# Reshaping a nanobody surface against ribosomal protein bS6

The target is the small ribosomal subunit protein bS6 from an Anaerolineae bacterium.

Target sequence: MRTYELLYIIRPDLDEEGMASLVARVQGTIESLGGKVDGVIQTEPWGRRRLAYPISHFEEGFYVLCHFSLEPTRLAELERALKLTDGILRYLLTRRQA

The binder is a nanobody of 120 residues, numbered sequentially along the chain.

Starting nanobody: EVQLVESGGGLVQAGGSLRLSCAASGFTGPILVMTWYRQAPGKEREWVAAIYSGGSTDYADSVKGRFTISRDNSKNTVYLQMNSLKPEDTAVYYCNVLARRSRSYLPFYWGQGTQVTVSS

Structure prediction before any mutation:
Amino acid sequence: MRTYELLYIIRPDLDEEGMASLVARVQGTIESLGGKVDGVIQTEPWGRRRLAYPISHFEEGFYVLCHFSLEPTRLAELERALKLTDGILRYLLTRRQA
Amino acid sequence: EVQLVESGGGLVQAGGSLRLSCAASGFTGPILVMTWYRQAPGKEREWVAAIYSGGSTDYADSVKGRFTISRDNSKNTVYLQMNSLKPEDTAVYYCNVLARRSRSYLPFYWGQGTQVTVSS
Repeated sequence: MRTYELLYIIRPDLDEEGMASLVARVQGTIESLGGKVDGVIQTEPWGRRRLAYPISHFEEGFYVLCHFSLEPTRLAELERALKLTDGILRYLLTRRQA
Repeated sequence: EVQLVESGGGLVQAGGSLRLSCAASGFTGPILVMTWYRQAPGKEREWVAAIYSGGSTDYADSVKGRFTISRDNSKNTVYLQMNSLKPEDTAVYYCNVLARRSRSYLPFYWGQGTQVTVSS
């Protein structure tokens, strides 16, 4: 079990319910793989920001930062699920070190 | 202080029904998602059902058609109506809340869980 940081960008045309649904889906995916989300998700300073390059015709996105723990052997499954999640434009997973 | 209190668990025979409740208190901002999870002994925590602030719902395939999540508009309380219970539904059921505390801060909160035991 190691601690990670997930930064992901949500398409900007979702309303609050759509954004919340996607955030909850990411949590559910992590939990289903035996991981744990810390219970804190920050959208600032990341918030809505202009993208350096358009993604799927979007020039803005909502940036979300999530801290979680997961067995390293389950990371590939998490990444596969994130790539298949409609509404996530881009993501970055990094390992946190204590 | 934020609190989530699950109740309604117990022992029931297969084919029976239970209704779980999760009472939420101490929130200063809106509750965006209320979710039921469960964890059976020796298994990972399993997502079960969610209800969103706009009233839409989602269910895991294993419970679809048997479980119904609902919300009392006058209370910050979510319910899980569990019908046609099976021994494999035996687990501790946890309530989870995604809330907005500020423009940029969406904390998750967990309850302590309520035991559901389904005997054959």

The site on the target combines one face of a helix (Glu16 to Ser32), a strand (Val40 to Thr43) and nearby loops (Gly34 to Gly39, and Glu44 to Trp46). It offers two kinds of surface: acidic patches at Glu16, Glu17, Glu31 and Glu44, and greasy ground around Ala20, Val23, Val37 and Val40. In the starting model, the binder's CDR1 and CDR2 lie against the helix, while its long CDR3 reaches across to the strand. Every structure and every verdict on binding here is computed, not measured in an experiment.

## 1. Gly29→Phe + Ser56→Arg

Gly29→Phe + Ser56→Arg vs. the working design, in predicted binding: advantage to the mutant, which becomes the new working design. In CDR2, the binder's Ser56 hydrogen-bonds to target Glu17; Arg56 forms a salt bridge with Glu17 and adds a hydrogen bond to target Ser21. A positive charge plausibly suits this acidic spot. Residue 29, in CDR1, has no steady target contact before or after, so its share is unknown.

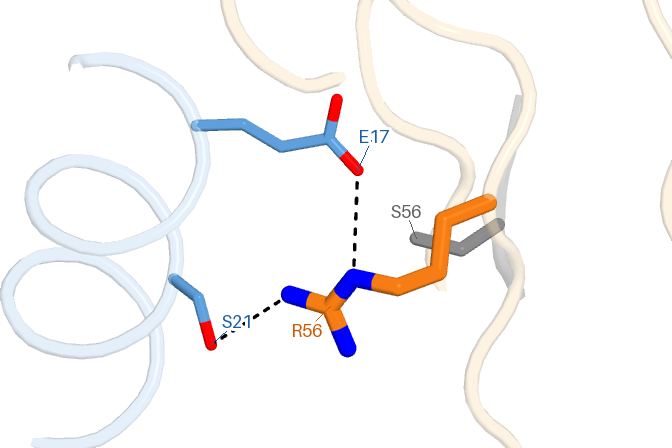
Ser56→Arg in close-up, with the old side chain gray, the new one orange, and target residues Glu17 and Ser21 blue. In every panel, a dashed line is a polar contact in that particular model; the text goes by what most predictions agree on, which may be fewer bonds.

## 2. Arg56→Leu + Leu106→Phe

With Arg56→Leu + Leu106→Phe applied, binding to the target is presumably much reduced, and the working design stays. Arg56 gives up its charge for a greasy side chain beside target Glu17. In CDR3, Leu106 had packed against target Met19, Ile41 and Thr43, with a backbone-to-backbone hydrogen bond to Ile41. The model places neither new residue reliably. Losing the salt bridge probably hurts, but the pair cannot be untangled here.

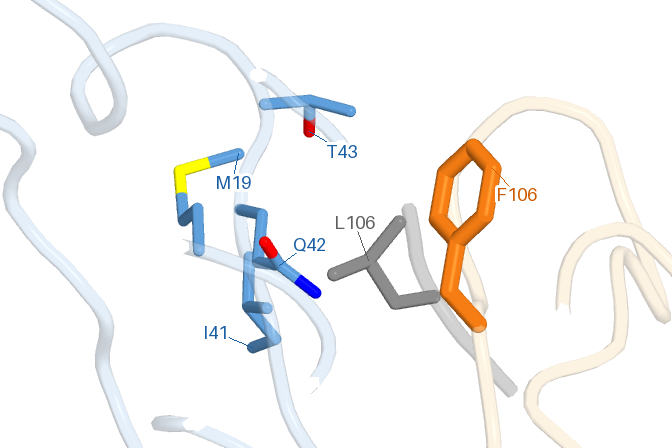
Leu106→Phe in close-up, beside target residues Met19, Ile41, Gln42 and Thr43.

## 3. Tyr52→Asp

If Tyr52→Asp is made, the binder is predicted to bind the target far worse, so the mutation is dropped. Tyr52, in CDR2, lays its ring against target Glu17 and Ser21. Asp52 has no dependable placement in the model. It is small and negatively charged, and likely unwelcome next to an acidic residue.

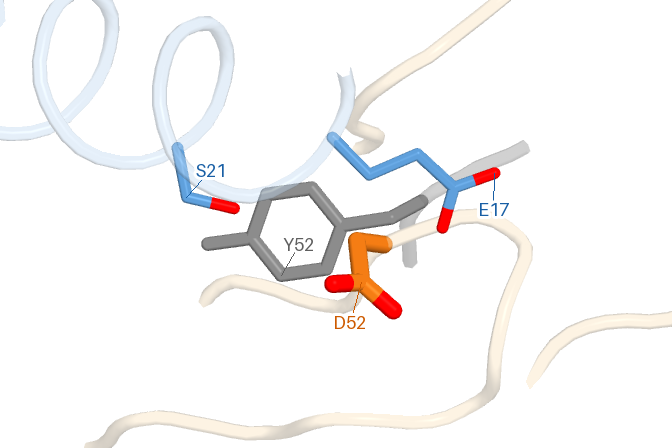
Tyr52→Asp in close-up, beside target residues Glu17 and Ser21.

## 4. Tyr105→Ile

Binder with Tyr105→Ile: expected to be a much weaker hit than the working design, which is kept. Tyr105, in CDR3, packs against target Val40, whereas Ile105 only grazes Val40 and Gln42. Elsewhere, binder Val33 loses its packing on target Ala20 and Arg56 its hydrogen bond to Ser21, though a few new CDR3 contacts appear. Isoleucine is greasy too, so the aromatic ring itself may be what matters.

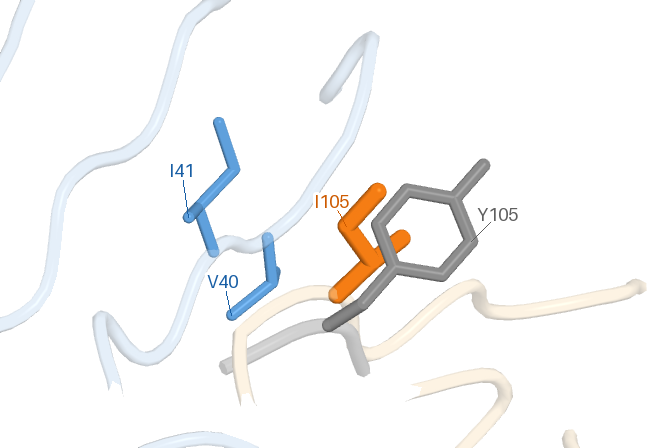
Tyr105→Ile in close-up, beside target residues Val40 and Ile41.

## 5. Arg100→Gln

Arg100→Gln vs. the working design, in predicted binding: advantage to the working design, which is retained. Arg100, in CDR3, forms a salt bridge with target Glu16. Gln100 is polar but uncharged and holds no steady contact with the target; binder Leu106 also loses its packing on target Thr43. The missing charge is the likely cause.

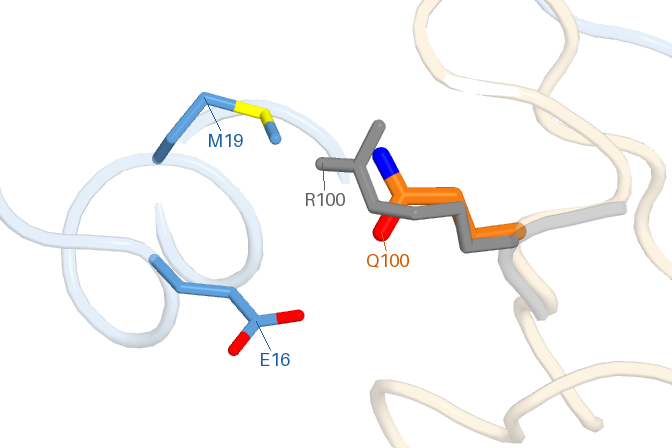
Arg100→Gln in close-up, beside target residues Glu16 and Met19.

## 6. Arg56→Ile + Phe108→Lys

With Arg56→Ile + Phe108→Lys applied, binding is presumably far poorer, and the working design is unchanged. Arg56 had paired with target Glu17. Phe108, in CDR3, had packed against target Gln27, Val37, Gly39 and Ile41, with a backbone-to-backbone hydrogen bond to Gly39. Neither replacement gets a trustworthy position. One mutation removes a charge where it was useful and the other puts one in a largely greasy pocket; either could be to blame.

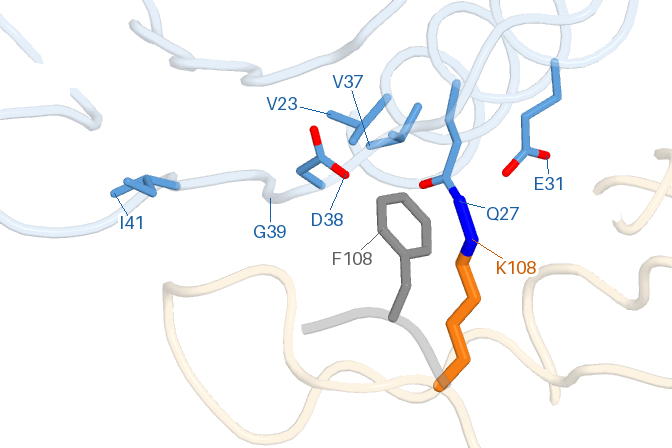
Phe108→Lys in close-up, beside target residues Val23, Gln27, Glu31, Val37, Asp38, Gly39 and Ile41.

## 7. Arg100→His

If Arg100→His is made, the binder is expected to bind the target far worse, and the mutation is not carried forward. His100 still reaches target Glu16, but through a hydrogen bond instead of the salt bridge. Binder Arg103 also loses its backbone hydrogen bond to target Thr43. Histidine is mostly uncharged at neutral pH, so it is probably a weak stand-in for arginine here.

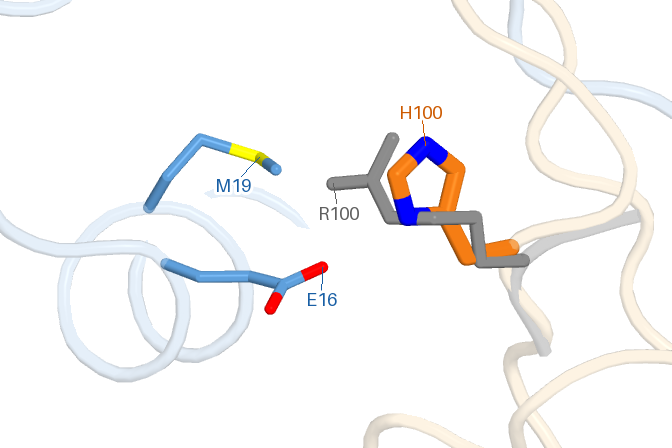
Arg100→His in close-up, beside target residues Glu16 and Met19.

## 8. Arg100→Val

Binder with Arg100→Val: predicted to be a much weaker hit than the working design, which remains in place. The salt bridge to target Glu16 cannot survive this mutation, since valine has neither charge nor any polar group on its side chain. The model gives Val100 no reliable position, but the loss of charge is a reasonable explanation.

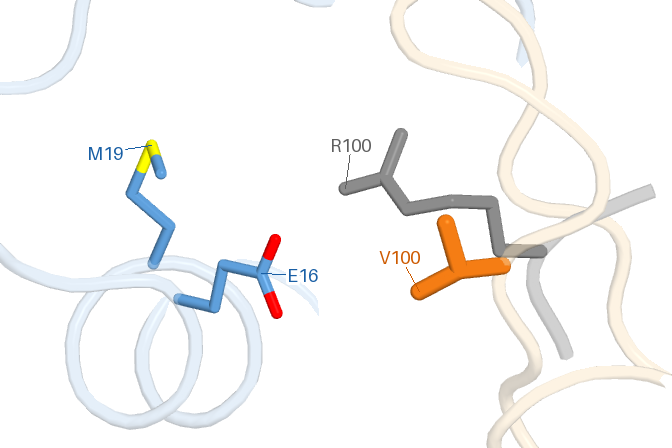
Arg100→Val in close-up, beside target residues Glu16 and Met19.

## 9. Leu98→Pro + Arg103→Lys

Leu98→Pro + Arg103→Lys vs. the working design, in predicted binding: a large advantage to the working design, which stands. Leu98, in CDR3, packs against target Ala20 and Val23; Arg103, further along the loop, makes a backbone hydrogen bond to target Thr43. Both new residues are placed too uncertainly to interpret. Proline's rigid backbone may disturb the loop, but this mutant cannot separate the two changes.

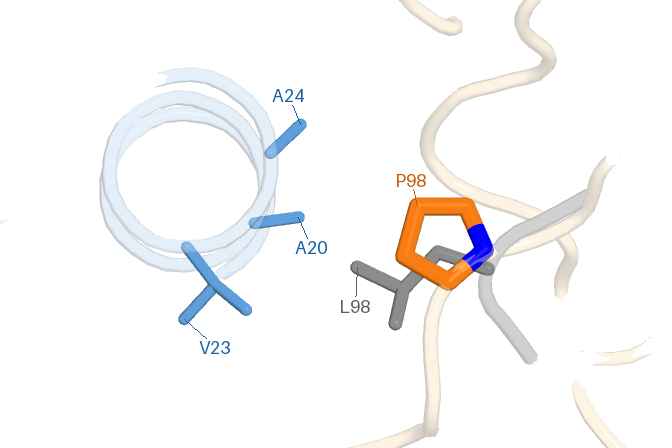
Leu98→Pro in close-up, beside target residues Ala20, Val23 and Ala24.

## 10. Gly54→Tyr + Phe108→Tyr

With Gly54→Tyr + Phe108→Tyr applied, binding to the target is presumably greatly weakened, and neither mutation is kept. Gly54, in CDR2, uses its backbone to hydrogen-bond to target Glu17. Phe108 sits among target Gln27, Val37, Gly39 and Ile41. Neither tyrosine has a credible position. The first adds bulk where there was no side chain, the second a polar hydroxyl in greasy surroundings; which one costs more is unclear.

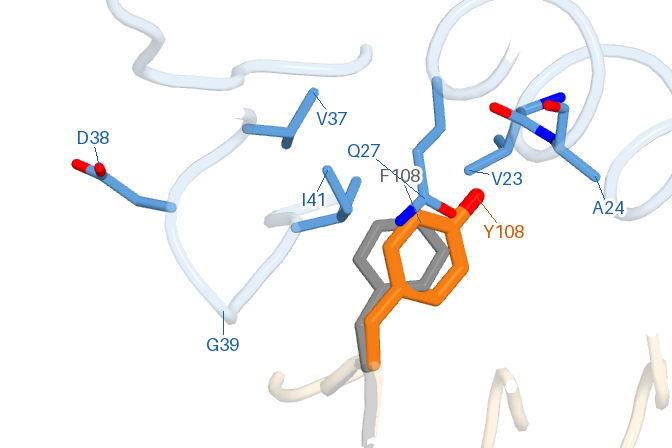
Phe108→Tyr laid onto the earlier design's pose, beside target residues Val23, Ala24, Gln27, Val37, Asp38, Gly39 and Ile41.

## 11. Leu98→Gln

If Leu98→Gln is made, the binder is predicted to bind the target far less well, so the working design carries on. Leu98 rests against target Ala20 and Val23, two small greasy residues on the helix. Gln98 is similar in length but polar, and the model cannot place it with confidence. A polar group is probably a poor match for this surface.

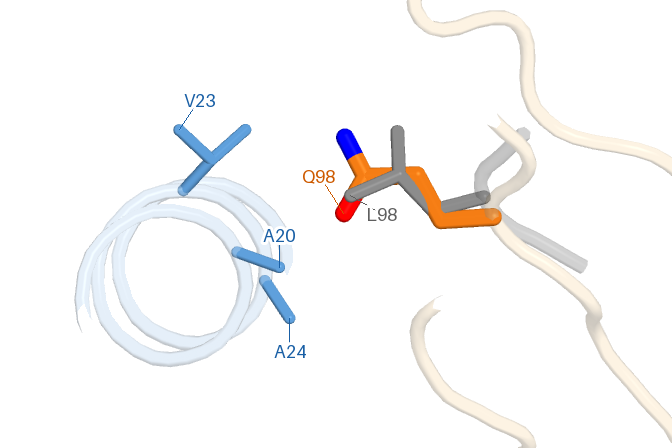
Leu98→Gln in close-up, beside target residues Ala20, Val23 and Ala24.

## 12. Gly54→Tyr

Binder with Gly54→Tyr: expected to be a much weaker hit than the working design, which is left as it was. With Phe108 intact this time, the change at 54 is damaging by itself in the prediction. Gly54's contact is a backbone hydrogen bond to target Glu17, and a large side chain may well prevent that close approach. Tyr54 itself has no clear placement.

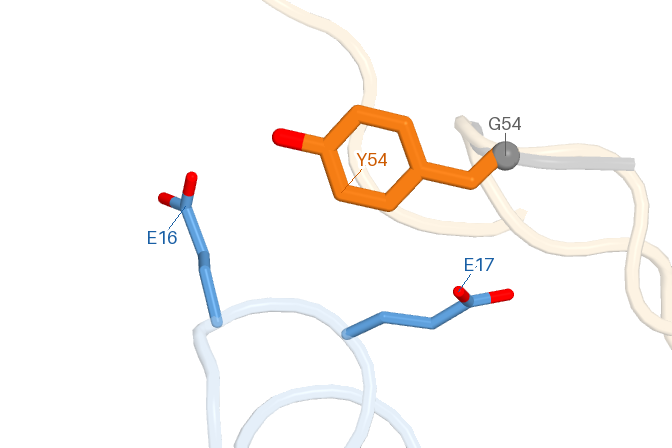
Gly54→Tyr in close-up, beside target residues Glu16 and Glu17.

## 13. Arg56→Ser

Arg56→Ser vs. the working design, in predicted binding: a large advantage to the working design, which holds its place. This restores the original residue while keeping Phe29. Ser56 hydrogen-bonds to target Glu17, but the salt bridge and the hydrogen bond to Ser21 are gone. CDR3 contacts also shift, with some gained and others lost. The charge on Arg56 thus appears to matter in its own right.

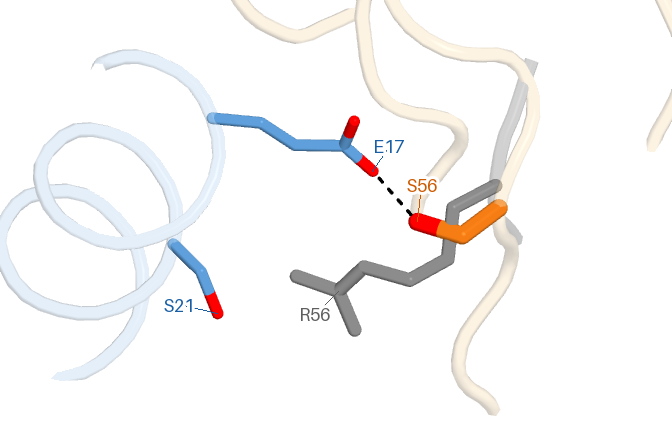
Arg56→Ser in close-up, beside target residues Glu17 and Ser21.

## 14. Phe108→His

With Phe108→His applied, binding to the target is presumably much diminished, and Phe108 stays. The listed contacts do not explain this: His108 packs against the same target residues, Gln27, Val37, Gly39 and Ile41, and keeps the backbone pairing with Gly39. Histidine is aromatic but more polar than phenylalanine, which may be the cost in such a greasy pocket.

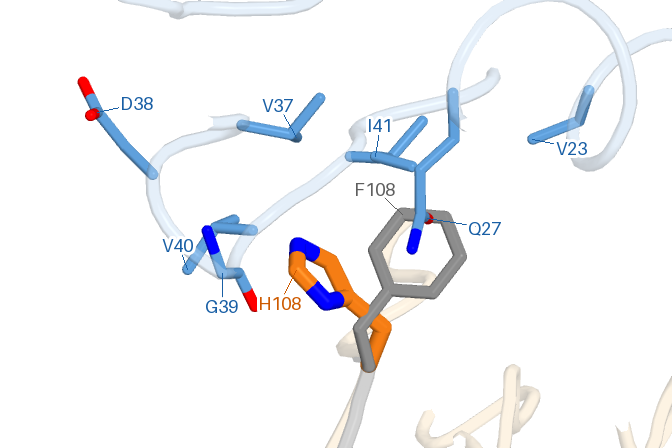
Phe108→His in close-up, beside target residues Val23, Gln27, Val37, Asp38, Gly39, Val40 and Ile41.

## 15. Arg56→Glu + Arg100→Glu

If Arg56→Glu + Arg100→Glu is made, the binder is expected to bind the target far worse, and both arginines are retained. They had formed salt bridges with target Glu17 and Glu16 respectively. Neither glutamate is positioned reliably, but setting negative charges against an acidic stretch of helix should turn attraction into repulsion.

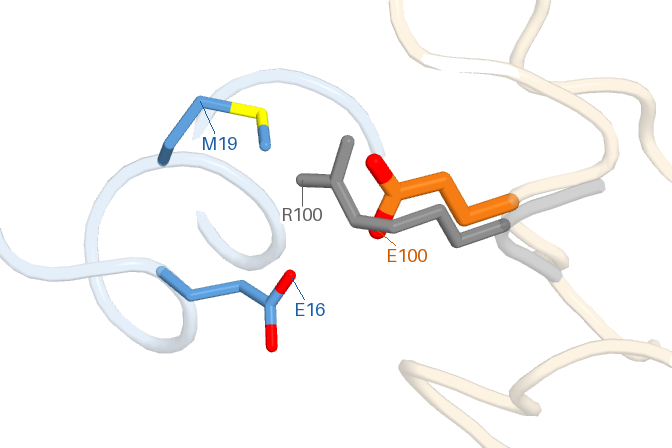
Arg100→Glu laid onto the earlier design's pose, beside target residues Glu16 and Met19.

## 16. Phe108→Asp

Binder with Phe108→Asp: predicted to be a far weaker hit than the working design, which continues unchanged. The aromatic ring that filled the space by target Gln27, Val37, Gly39 and Ile41 gives way to a short, charged side chain without a dependable pose. Burying a charge against greasy residues is usually costly, and probably is here.

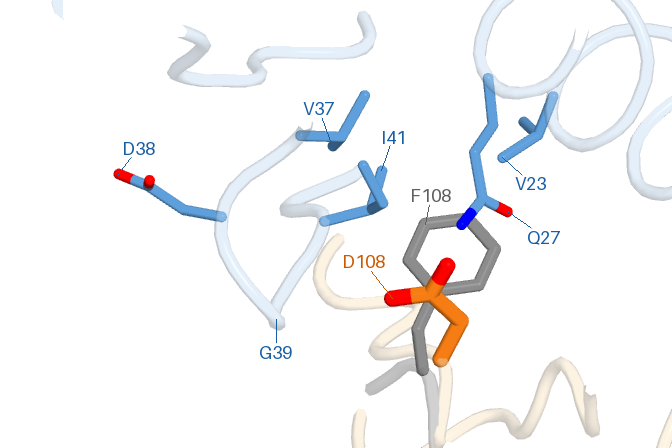
Phe108→Asp laid onto the earlier design's pose, beside target residues Val23, Gln27, Val37, Asp38, Gly39 and Ile41.

## 17. Arg56→Ser + Tyr105→Ile

Arg56→Ser + Tyr105→Ile vs. the working design, in predicted binding: a large advantage to the working design, which is kept. Each mutation has already been predicted to be harmful alone. Together they remove the charge facing target Glu17 and the ring packed on target Val40, and the model finds no reliable position for either new residue.

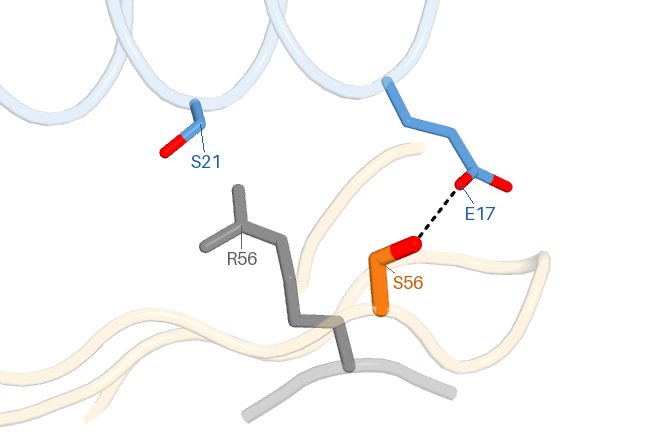
Arg56→Ser in close-up, beside target residues Glu17 and Ser21.

## 18. Pro107→Ala

With Pro107→Ala applied, binding to the target is presumably enhanced, and this mutant becomes the working design. Residue 107, in CDR3, makes only marginal contact with the target: Pro107 brushes Gly39 and Val40, Ala107 just Gly39. The gains lie elsewhere, with binder Phe108 now also packing on target Val23 and framework Arg45 on target Glu31. Alanine is less rigid than proline, which may let the loop settle better.

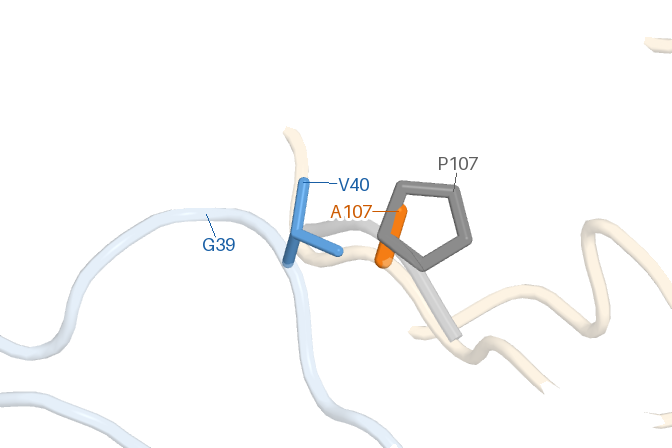
Pro107→Ala in close-up, beside target residues Gly39 and Val40.

## 19. Leu98→Trp

If Leu98→Trp is made, the binder is predicted to bind the target far worse, so Leu98 stays. Leucine packs neatly against target Ala20 and Val23. Tryptophan is also greasy but much larger, and its pose is not trustworthy; it is probably too big for the space.

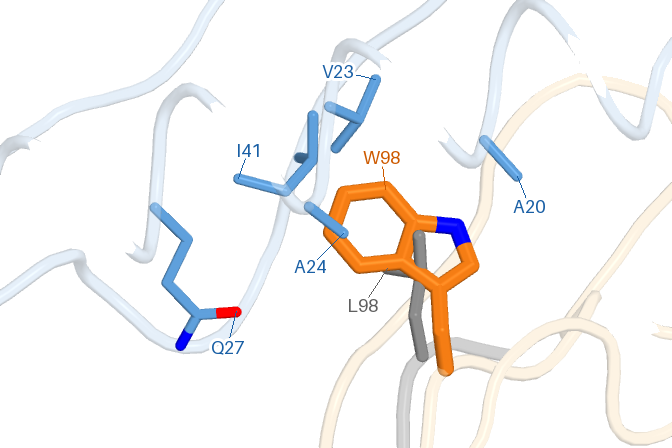
Leu98→Trp laid onto the earlier design's pose, beside target residues Ala20, Val23, Ala24, Gln27 and Ile41.

## The final design

The best design carries Gly29→Phe, Ser56→Arg and Pro107→Ala. It is predicted to bind far better than the starting nanobody, with moderate confidence in its modelled interface.

Final nanobody: EVQLVESGGGLVQAGGSLRLSCAASGFTFPILVMTWYRQAPGKEREWVAAIYSGGRTDYADSVKGRFTISRDNSKNTVYLQMNSLKPEDTAVYYCNVLARRSRSYLAFYWGQGTQVTVSS

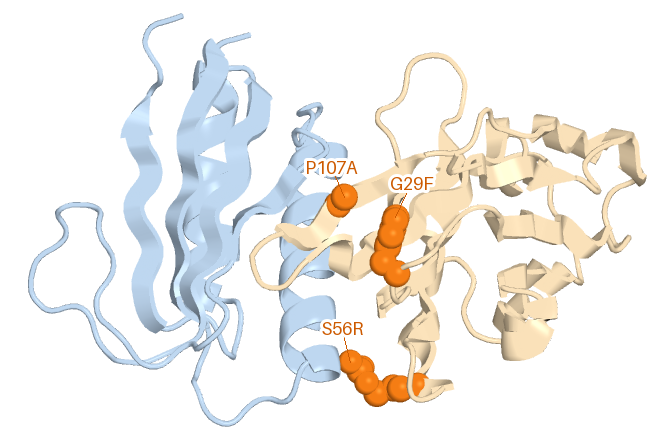
The whole final complex, with the target pale blue, the binder pale orange, and the side chains that differ from the start shown as orange spheres.

## What this target wants from a binder

The predictions favor positive charge facing the acidic helix. Arginine at 56, opposite target Glu17, outscores serine when tested alone, and leucine, isoleucine and glutamate fare badly in paired mutants. Arginine at 100, opposite target Glu16, beats glutamine, histidine and valine; a hydrogen bond alone does not replace it.

Between these charges, the surface asks for greasy side chains of the right size. Position 98 favors leucine over polar glutamine and bulky tryptophan. Position 108 favors phenylalanine over histidine and aspartate, while lysine and tyrosine there were tried only alongside other mutations. Tyrosine is favored over aspartate at 52 and over isoleucine at 105. Leu106 packs well, but its one replacement came in a pair, so its tolerance is unknown.

Gly54 is best left without a large side chain. Position 107 shows that a residue with little contact of its own can still matter, perhaps through the shape of the loop. Phe29 remains an open question, since it was never tested alone. Above all, the predictions advise against negative charge near Glu16 and Glu17, and against polar or charged groups in the greasy pocket around Val23, Val37 and Ile41.